# Substitutions in a nanobody against the nucleoid-associated protein of Hydrogenobacter thermophilus

A methionine in a strand of the target, the nucleoid-associated protein of Hydrogenobacter thermophilus, offered the starting nanobody both a backbone to pair with and a nonpolar side chain to lean against. Nothing was measured experimentally: all structures and effects on binding are computational predictions.

Target sequence: MNIAELIKSLKGFEGLLESLKDELRQRREMIQKDDLTIVFNGLGEVLEIKCSQDVKFGDIRNTLMELLNQAQDISRDMMMQAIKKRFGGILGF

Starting nanobody (VHH): QVQLVESGGGLVQAGDSLRLSCAASGRTSSINTMAWFRQAPGKEREFVAAIDWKDGSTYYADSVRGRFTISKDNAKNTVNLRMNSLKSEDTAIYYCAANSGSIKYFGSLISLRDYWGQGTQVTVSS

Predicted structure:
């Protein structure tokens, strides 16, 4: 493979990665515990934190931490599934 | 342990309506959400609708919004899916799902649903 062919292959791979990122960014997932709601996407970006009533931060911080960590776990699972769907035949089959 | 049993599937014509029901039994007091998913031949199981078991808030896939209505009857531990204006692309096995615990999930990942029913077939002929 000459260098021009390598560059073309790398640009094709960049296009697939951008398509994957765009798909994950457009996903909307929502989790809730007690009065707190977290909306996030498949890239792990937190889009919204909602609380149904006025609360002091000290009263909700553990629930907020739990939800933020759960959102990251869910986003990671979404990313892995999307990768497997697009590349599963190449990567291990 | 929660058991889910779907019912109400069948063969209908395009434009018809159909109502699915899902009965929950077992340790149902811990249920926080219920949902419908569907799987067409050769396709992955996909999200259809979800409902918050306590406050009744509803969430829909774009492909069914305005045509399908999810509702609940907490006294009977059931969730219903009323499907109007059915199309051939709605043909699928419809699965009921539920989650329990303190964190509510309203998303589309099938791996995050705690309990599944066995499914009920819906076939829409043209």
């Amino acid at each position: 493979m000459n260098i021009a062919e390598l560059i073309k292959s790398l640009k094709g791979f960049e296009g697939l990665l951008e398509s994957l990122k765009d798909e994950l960014r457009q996903r909307r997932e929502m989790i809730q515990k007690d009065d707190l709601t977290i909306v996030f996407n498949g890239l792990g970006e937190v889009l919204e934190i909602k609380c149904s009533q006025d609360v002091k931060f000290g009263d909700i911080r553990n629930t907020l931490m739990e939800l933020l960590n759960q959102a990251q776990d869910i986003s990671r699972d979404m990313m892995m599934q999307a990768i497997k769907k697009r590349f599963g035949g190449i990567l291990g089959f | 342990q929660v058991q889910l049993v779907e019912s109400g599937g069948g063969l209908v014509q395009a434009g018809d309506s159909l109502r699915l029901s899902c009965a929950a039994s077992g340790r149902t007091s811990s249920i926080n959400t219920m949902a419908w998913f569907r799987q067409a031949p050769g396709k992955e199981r996909e999200f259809v609708a979800a409902i918050d078991w306590k406050d009744g808030s509803t969430y829909y896939a774009d492909s069914v919004r305005g045509r399908f209505t999810i509702s609940k009857d907490n006294a009977k531990n059931t969730v219903n899916l009323r499907m109007n204006s059915l199309k051939s692309e709605d043909t699928a096995i419809y699965y009921c799902a539920a989650n329990s615990g303190s964190i509510k999930y309203f998303g589309s990942l099938i791996s995050l649903r705690d309990y599944w029913g066995q499914g009920t077939q819906v076939t829409v002929s043209s």

Residues are numbered sequentially along each chain, without an antibody numbering scheme. The site comprised the target strand from E29 to K33, the preceding loop residues R27 and R28, and a helical face including L67, I74 and M78. The binder approached mainly through CDR3, where K104 and F106 formed backbone hydrogen bonds with target Q32 and M30, while I103, Y105, L109 and L112 reached the helical face. Each variant was compared with the template, meaning the best design up to that point.

## 1. F106L

With F106L in CDR3, predicted binding was much weaker. Leucine kept both the backbone hydrogen bond and the packing that phenylalanine had made with target M30, but binder I103 lost contact with target I31. These small differences did not explain so large a decline.

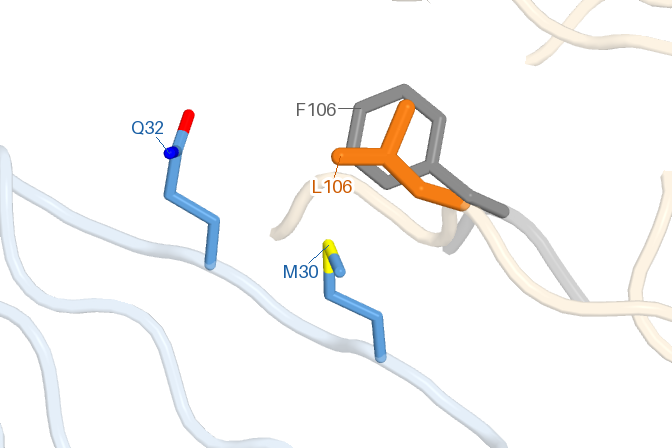
F106L is shown near target M30 and Q32, with the old side chain gray, the new one orange and target residues blue. The close-ups each come from a single predicted structure, whose polar contacts are dashed; the discussion ignores those that don't recur across predictions.

## 2. L109G

L109G came out far behind in the prediction. The CDR3 leucine had rested against target M78, whereas glycine made no lasting contact. The binder shifted, and its K104 stopped packing against target Q32. Removing the side chain probably cost a nonpolar support on the helix and loosened the loop.

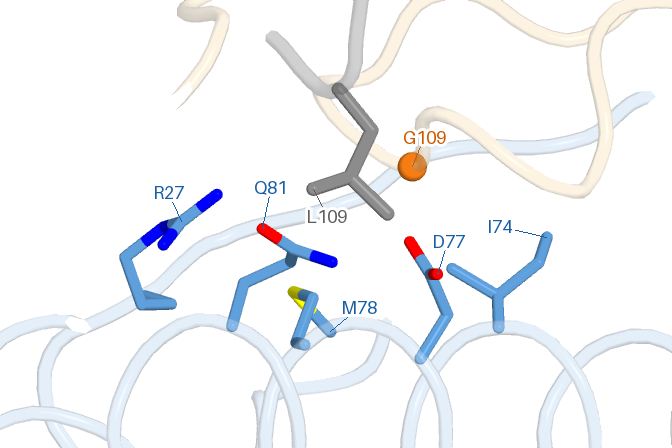
L109G is shown with target R27, I74, D77, M78 and Q81.

## 3. R113Y

R113Y was predicted to strengthen binding and entered the template. Neither arginine nor tyrosine at this CDR3 position touched the target consistently. Elsewhere, binder L109 gained packing against target I74, and binder S102 lost its packing against target K33. Any benefit was presumably indirect, perhaps through the shape of the loop.

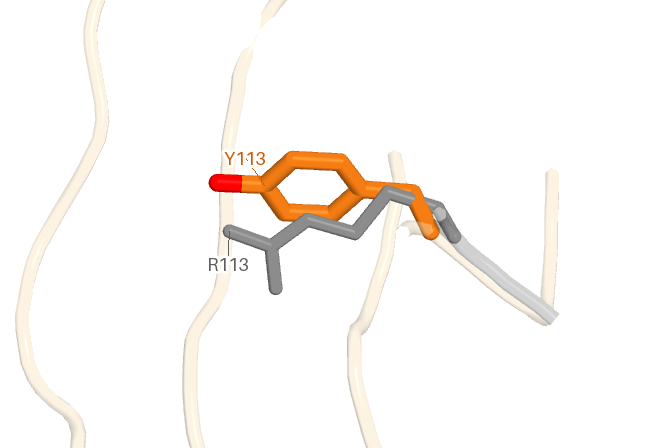
R113Y is shown with no target residue close enough to draw.

## 4. S108N + L112V

The CDR3 pair S108N + L112V was inferior by the score and was dropped. Asparagine preserved both kinds of hydrogen bond, backbone and side-chain, that serine made to target E29 in the template. Valine, however, only grazed target I74, against which leucine had packed. The shorter reach was a plausible cause, although neither substitution was tested alone.

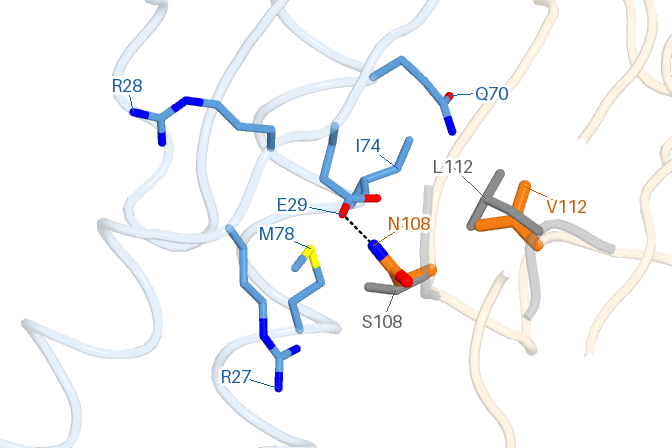
S108N + L112V is shown with target R27, R28, E29, Q70, I74 and M78.

## 5. S102G + G107R

S102G + G107R was predicted to weaken binding greatly, and the variant could not be placed reliably on the target. In the template, S102 had only brushed target Q32 and K33, and G107 had brushed target E29. Added flexibility at 102 or added bulk at 107 may have disturbed the CDR3 stretch between them, which paired with the target strand.

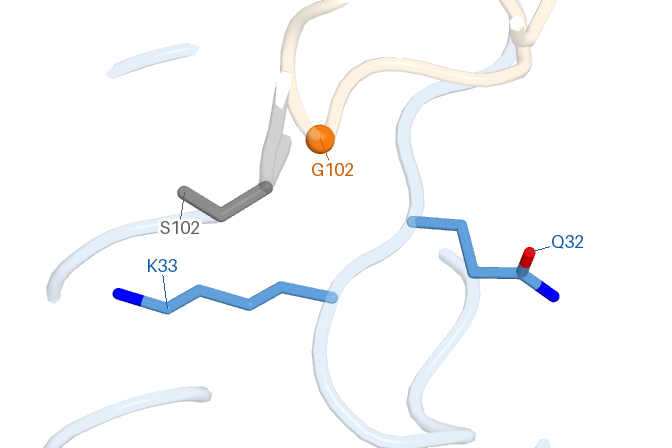
S102G is shown near target Q32 and K33, with the variant laid onto the earlier design's pose.

## 6. I103Q + L109Y

The variant carrying I103Q + L109Y fell far behind in the prediction. Glutamine traded isoleucine's packing against target K33 and E66 for a hydrogen bond to target Q70. Tyrosine hydrogen-bonded to target D77 and still lay against D77 and M78, but lacked leucine's contact with I74. Binder Y105 lost I74 as well. The new polar bonds apparently did not compensate for the lost packing.

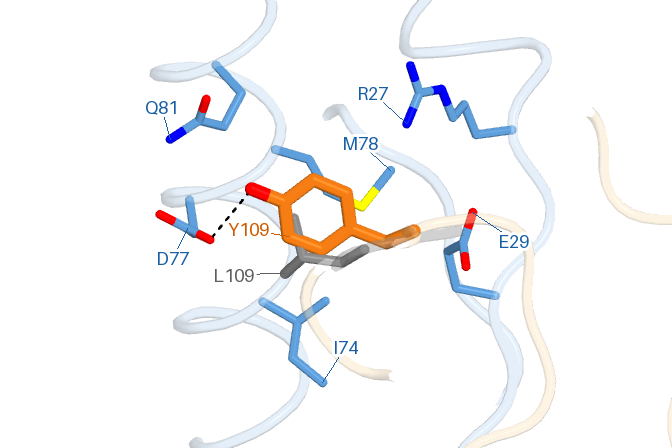
L109Y is shown with target R27, E29, I74, D77, M78 and Q81.

## 7. K104S + Y105G

Predicted binding was far weaker for K104S + Y105G, which yielded no dependable pose. K104 had lain against target M30 and Q32 and shared a backbone hydrogen bond with Q32. Y105 had hydrogen-bonded to target E29 and packed against E29, I31 and I74. Truncating both probably removed much of the surface that held CDR3 in place.

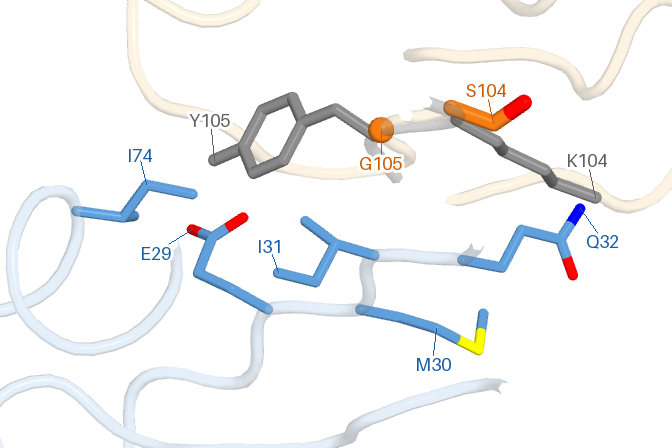
K104S + Y105G is shown with target E29, M30, I31, Q32 and I74.

## 8. I103Y + K104D

I103Y + K104D was greatly inferior by the score, and its placement on the target was uncertain. Tyrosine may have been too bulky for the spot that isoleucine occupied against target K33 and E66. Aspartate, short and negatively charged, lacked the long aliphatic stem that lysine could lay across target M30 and Q32. Either change could have been responsible.

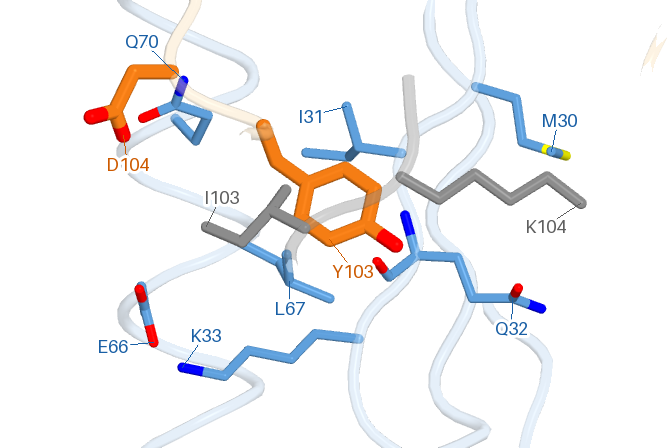
I103Y + K104D is shown near target M30, I31, Q32, K33, E66, L67 and Q70, with the variant laid onto the earlier design's pose.

## 9. Y105A

On its own, Y105A was predicted to weaken binding sharply. Alanine only skimmed target M30 and I31, giving up tyrosine's hydrogen bond to E29 and its packing against E29, I31 and I74. Binder S108 also lost its backbone hydrogen bond to target E29, and binder L109 lost target I74, although binder S111 gained a hydrogen bond to target D77. The tyrosine thus appeared to bridge strand and helix while steadying its neighbors.

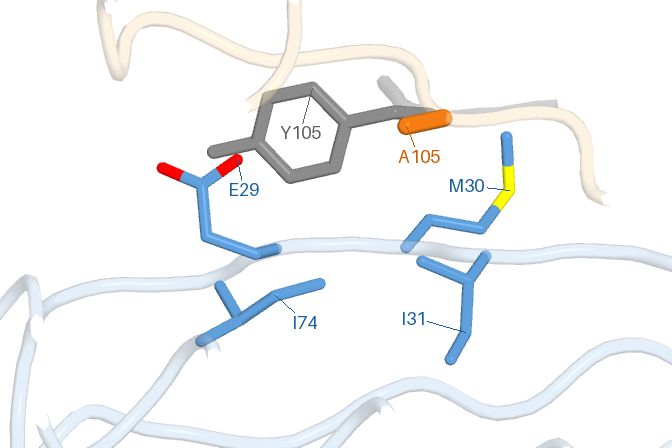
Y105A is shown with target E29, M30, I31 and I74.

## 10. F106L + I110S

F106L + I110S came out ahead in the prediction, and both substitutions joined R113Y in the template. Leucine retained the backbone hydrogen bond and packing with target M30. I110 had made only glancing contact with target Q81, and serine made no persistent contact. Two hydrogen bonds appeared elsewhere, from binder Y59 to the backbone of target R28 and from binder K104 to target Q32.

F106L had fared very poorly in the starting design, so its effect seemed to depend on I110S, R113Y or both.

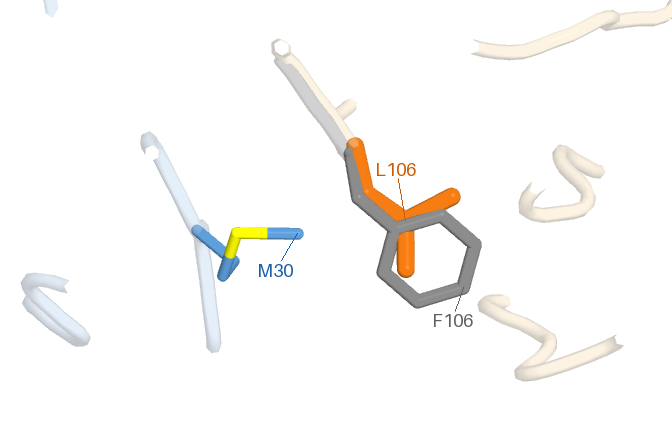
F106L is shown beside target M30.

## 11. S102V + L106F

S102V + L106F was far inferior by the score, and no trustworthy pose emerged. In the template, S102 had lightly touched target Q32 and K33, while L106 had paired with and packed against target M30. A branched valine or the restored ring might have disturbed the strand pairing, but this variant could not separate the two.

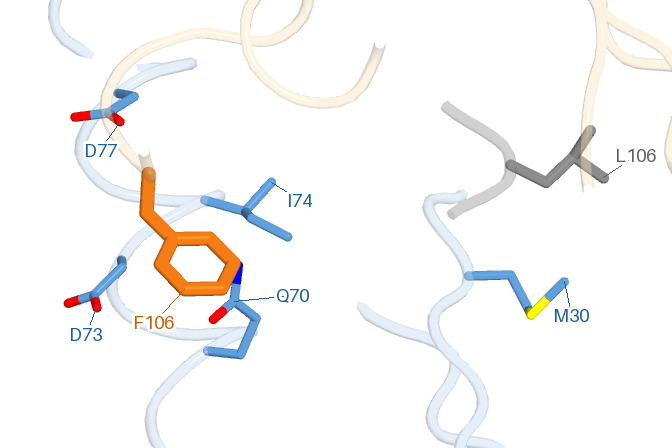
L106F is shown near target M30, Q70, D73, I74 and D77, with the variant laid onto the earlier design's pose.

## 12. L106F

With L106F alone, predicted binding was much weaker. Phenylalanine matched leucine's contacts with target M30, but binder K104 lost its packing against M30 and its recently gained hydrogen bond to target Q32. This reversion showed that the predictions favored leucine once S110 and Y113 were present, opposite to the starting design. The better fit at 106 probably depended on how the rest of CDR3 sat.

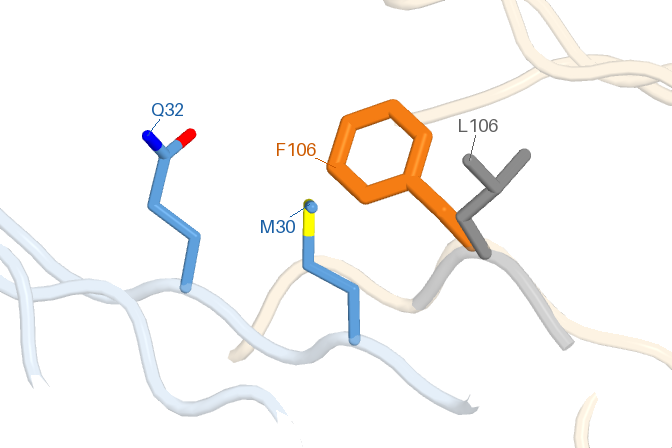
L106F is shown with target M30 and Q32.

## 13. G107T

G107T finished far behind the template in the prediction. Glycine had scarcely reached target E29, whereas threonine hydrogen-bonded to the backbone of target M30, and the binder moved. Binder Y105 gained a hydrogen bond to target Q70, but binder I103 lost target I31 and L67, and binder K104 lost target M30. Glycine may have allowed a close approach or a backbone turn that larger residues could not.

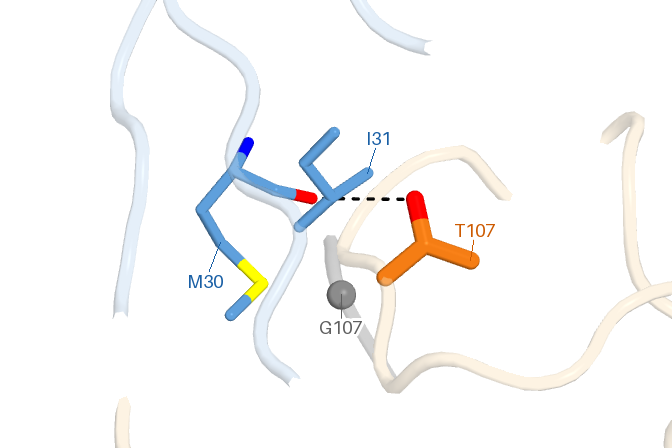
G107T is shown near target M30 and I31, with the old binder laid onto the new pose.

## 14. Y105N

Y105N was predicted to weaken binding severely and left the pose unresolved. Asparagine can donate a hydrogen bond, as tyrosine did to target E29, but has no ring to cover target I31 and I74. Together with Y105A, this suggested that the position needed a large packing surface that polarity could not replace.

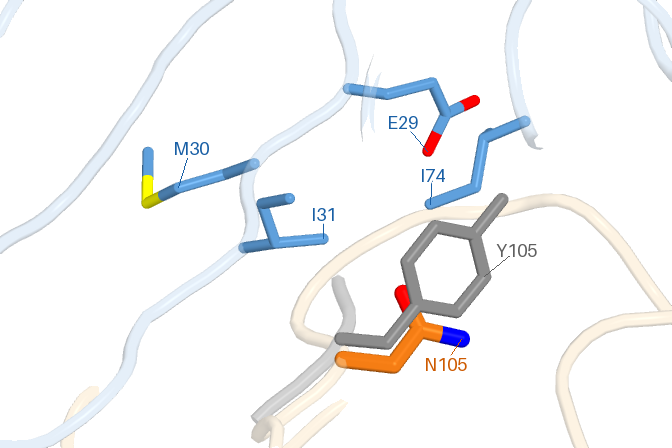
Y105N is shown with target E29, M30, I31 and I74.

## 15. Y59G + L112T

For Y59G + L112T, predicted binding was far weaker. Y59, in CDR2, had packed against target R28 and hydrogen-bonded to the R28 backbone and to E29, while L112 had packed against target I74. Neither replacement held a contact. Binder K104 and L106 also let go of target M30, backbone bond included, although binder S111 gained a hydrogen bond to target D77. Losing two outer supports together may have loosened the strand pairing.

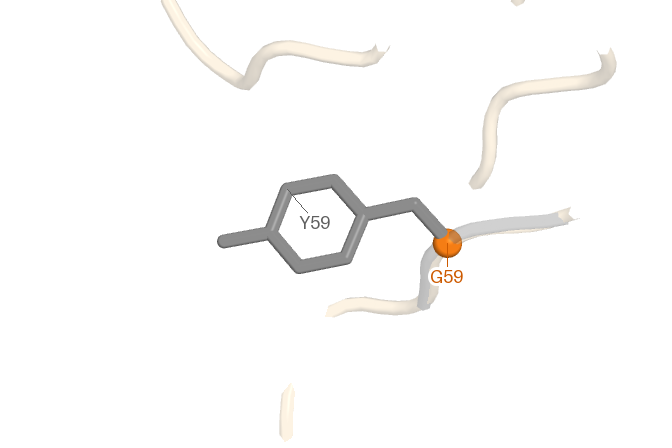
Y59G is shown with the old binder laid onto the new pose and no target residue close enough to draw.

## 16. Y105F + G107D

Y105F + G107D was inferior by the score, by a wide margin, and gave no reliable pose. Phenylalanine kept a ring but lacked the hydroxyl that presumably bonded to target E29. Aspartate replaced the glycine beside that same glutamate, where it could have caused crowding or charge repulsion. The hydroxyl's own contribution therefore remained unknown.

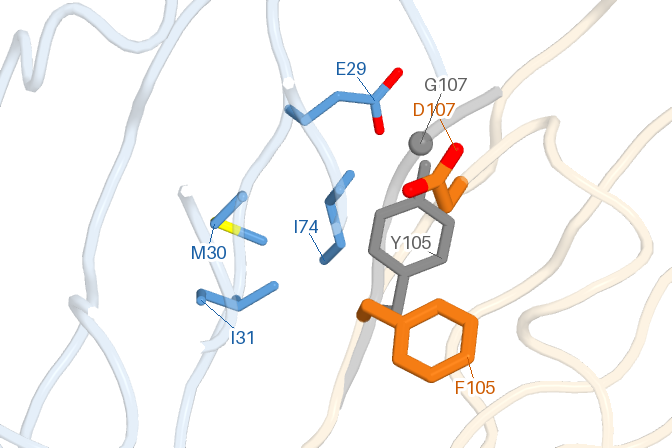
Y105F + G107D is shown with target E29, M30, I31 and I74.

## The final design and what the target favored

The best design overall was variant 10, carrying F106L + I110S + R113Y. It was far superior to the starting design by the score, and its interface was predicted with confidence.

Final nanobody: QVQLVESGGGLVQAGDSLRLSCAASGRTSSINTMAWFRQAPGKEREFVAAIDWKDGSTYYADSVRGRFTISKDNAKNTVNLRMNSLKSEDTAIYYCAANSGSIKYLGSLSSLYDYWGQGTQVTVSS

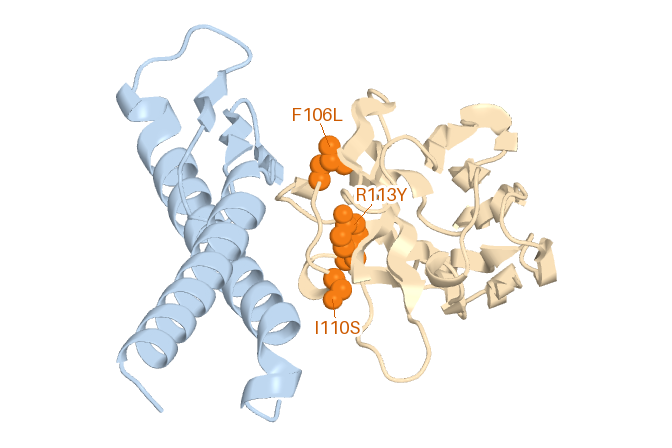
The final complex is shown with the target pale blue, the binder pale orange and the side chains that differ from the start as orange spheres.

The predictions favored a CDR3 that paired with the target strand, through backbone hydrogen bonds from binder K104 to target Q32 and from binder L106 to target M30. Tyrosine at 105 linked target E29 and I31 to helical I74, and glycine was preferred at 107. Leucine was favored at 106 alongside S110 and Y113, two residues without steady target contacts, whereas phenylalanine was favored in the starting loop.

Around this core, the modelled interface used aliphatic side chains: binder I103 against target I31 and L67, L109 against I74 and M78, and L112 against I74. Binder Y59 and S108 supplied hydrogen bonds to the target's R27 to E29 segment, and framework E44 formed an untested salt bridge with target K84. Support for keeping Y59, S102, I103, K104, S108 and L112 came only from paired substitutions.

The predictions argued against shrinking binder Y105 or L109, adding a side chain at 107, or accepting new hydrogen bonds at the expense of packing against target M30, I31 and I74.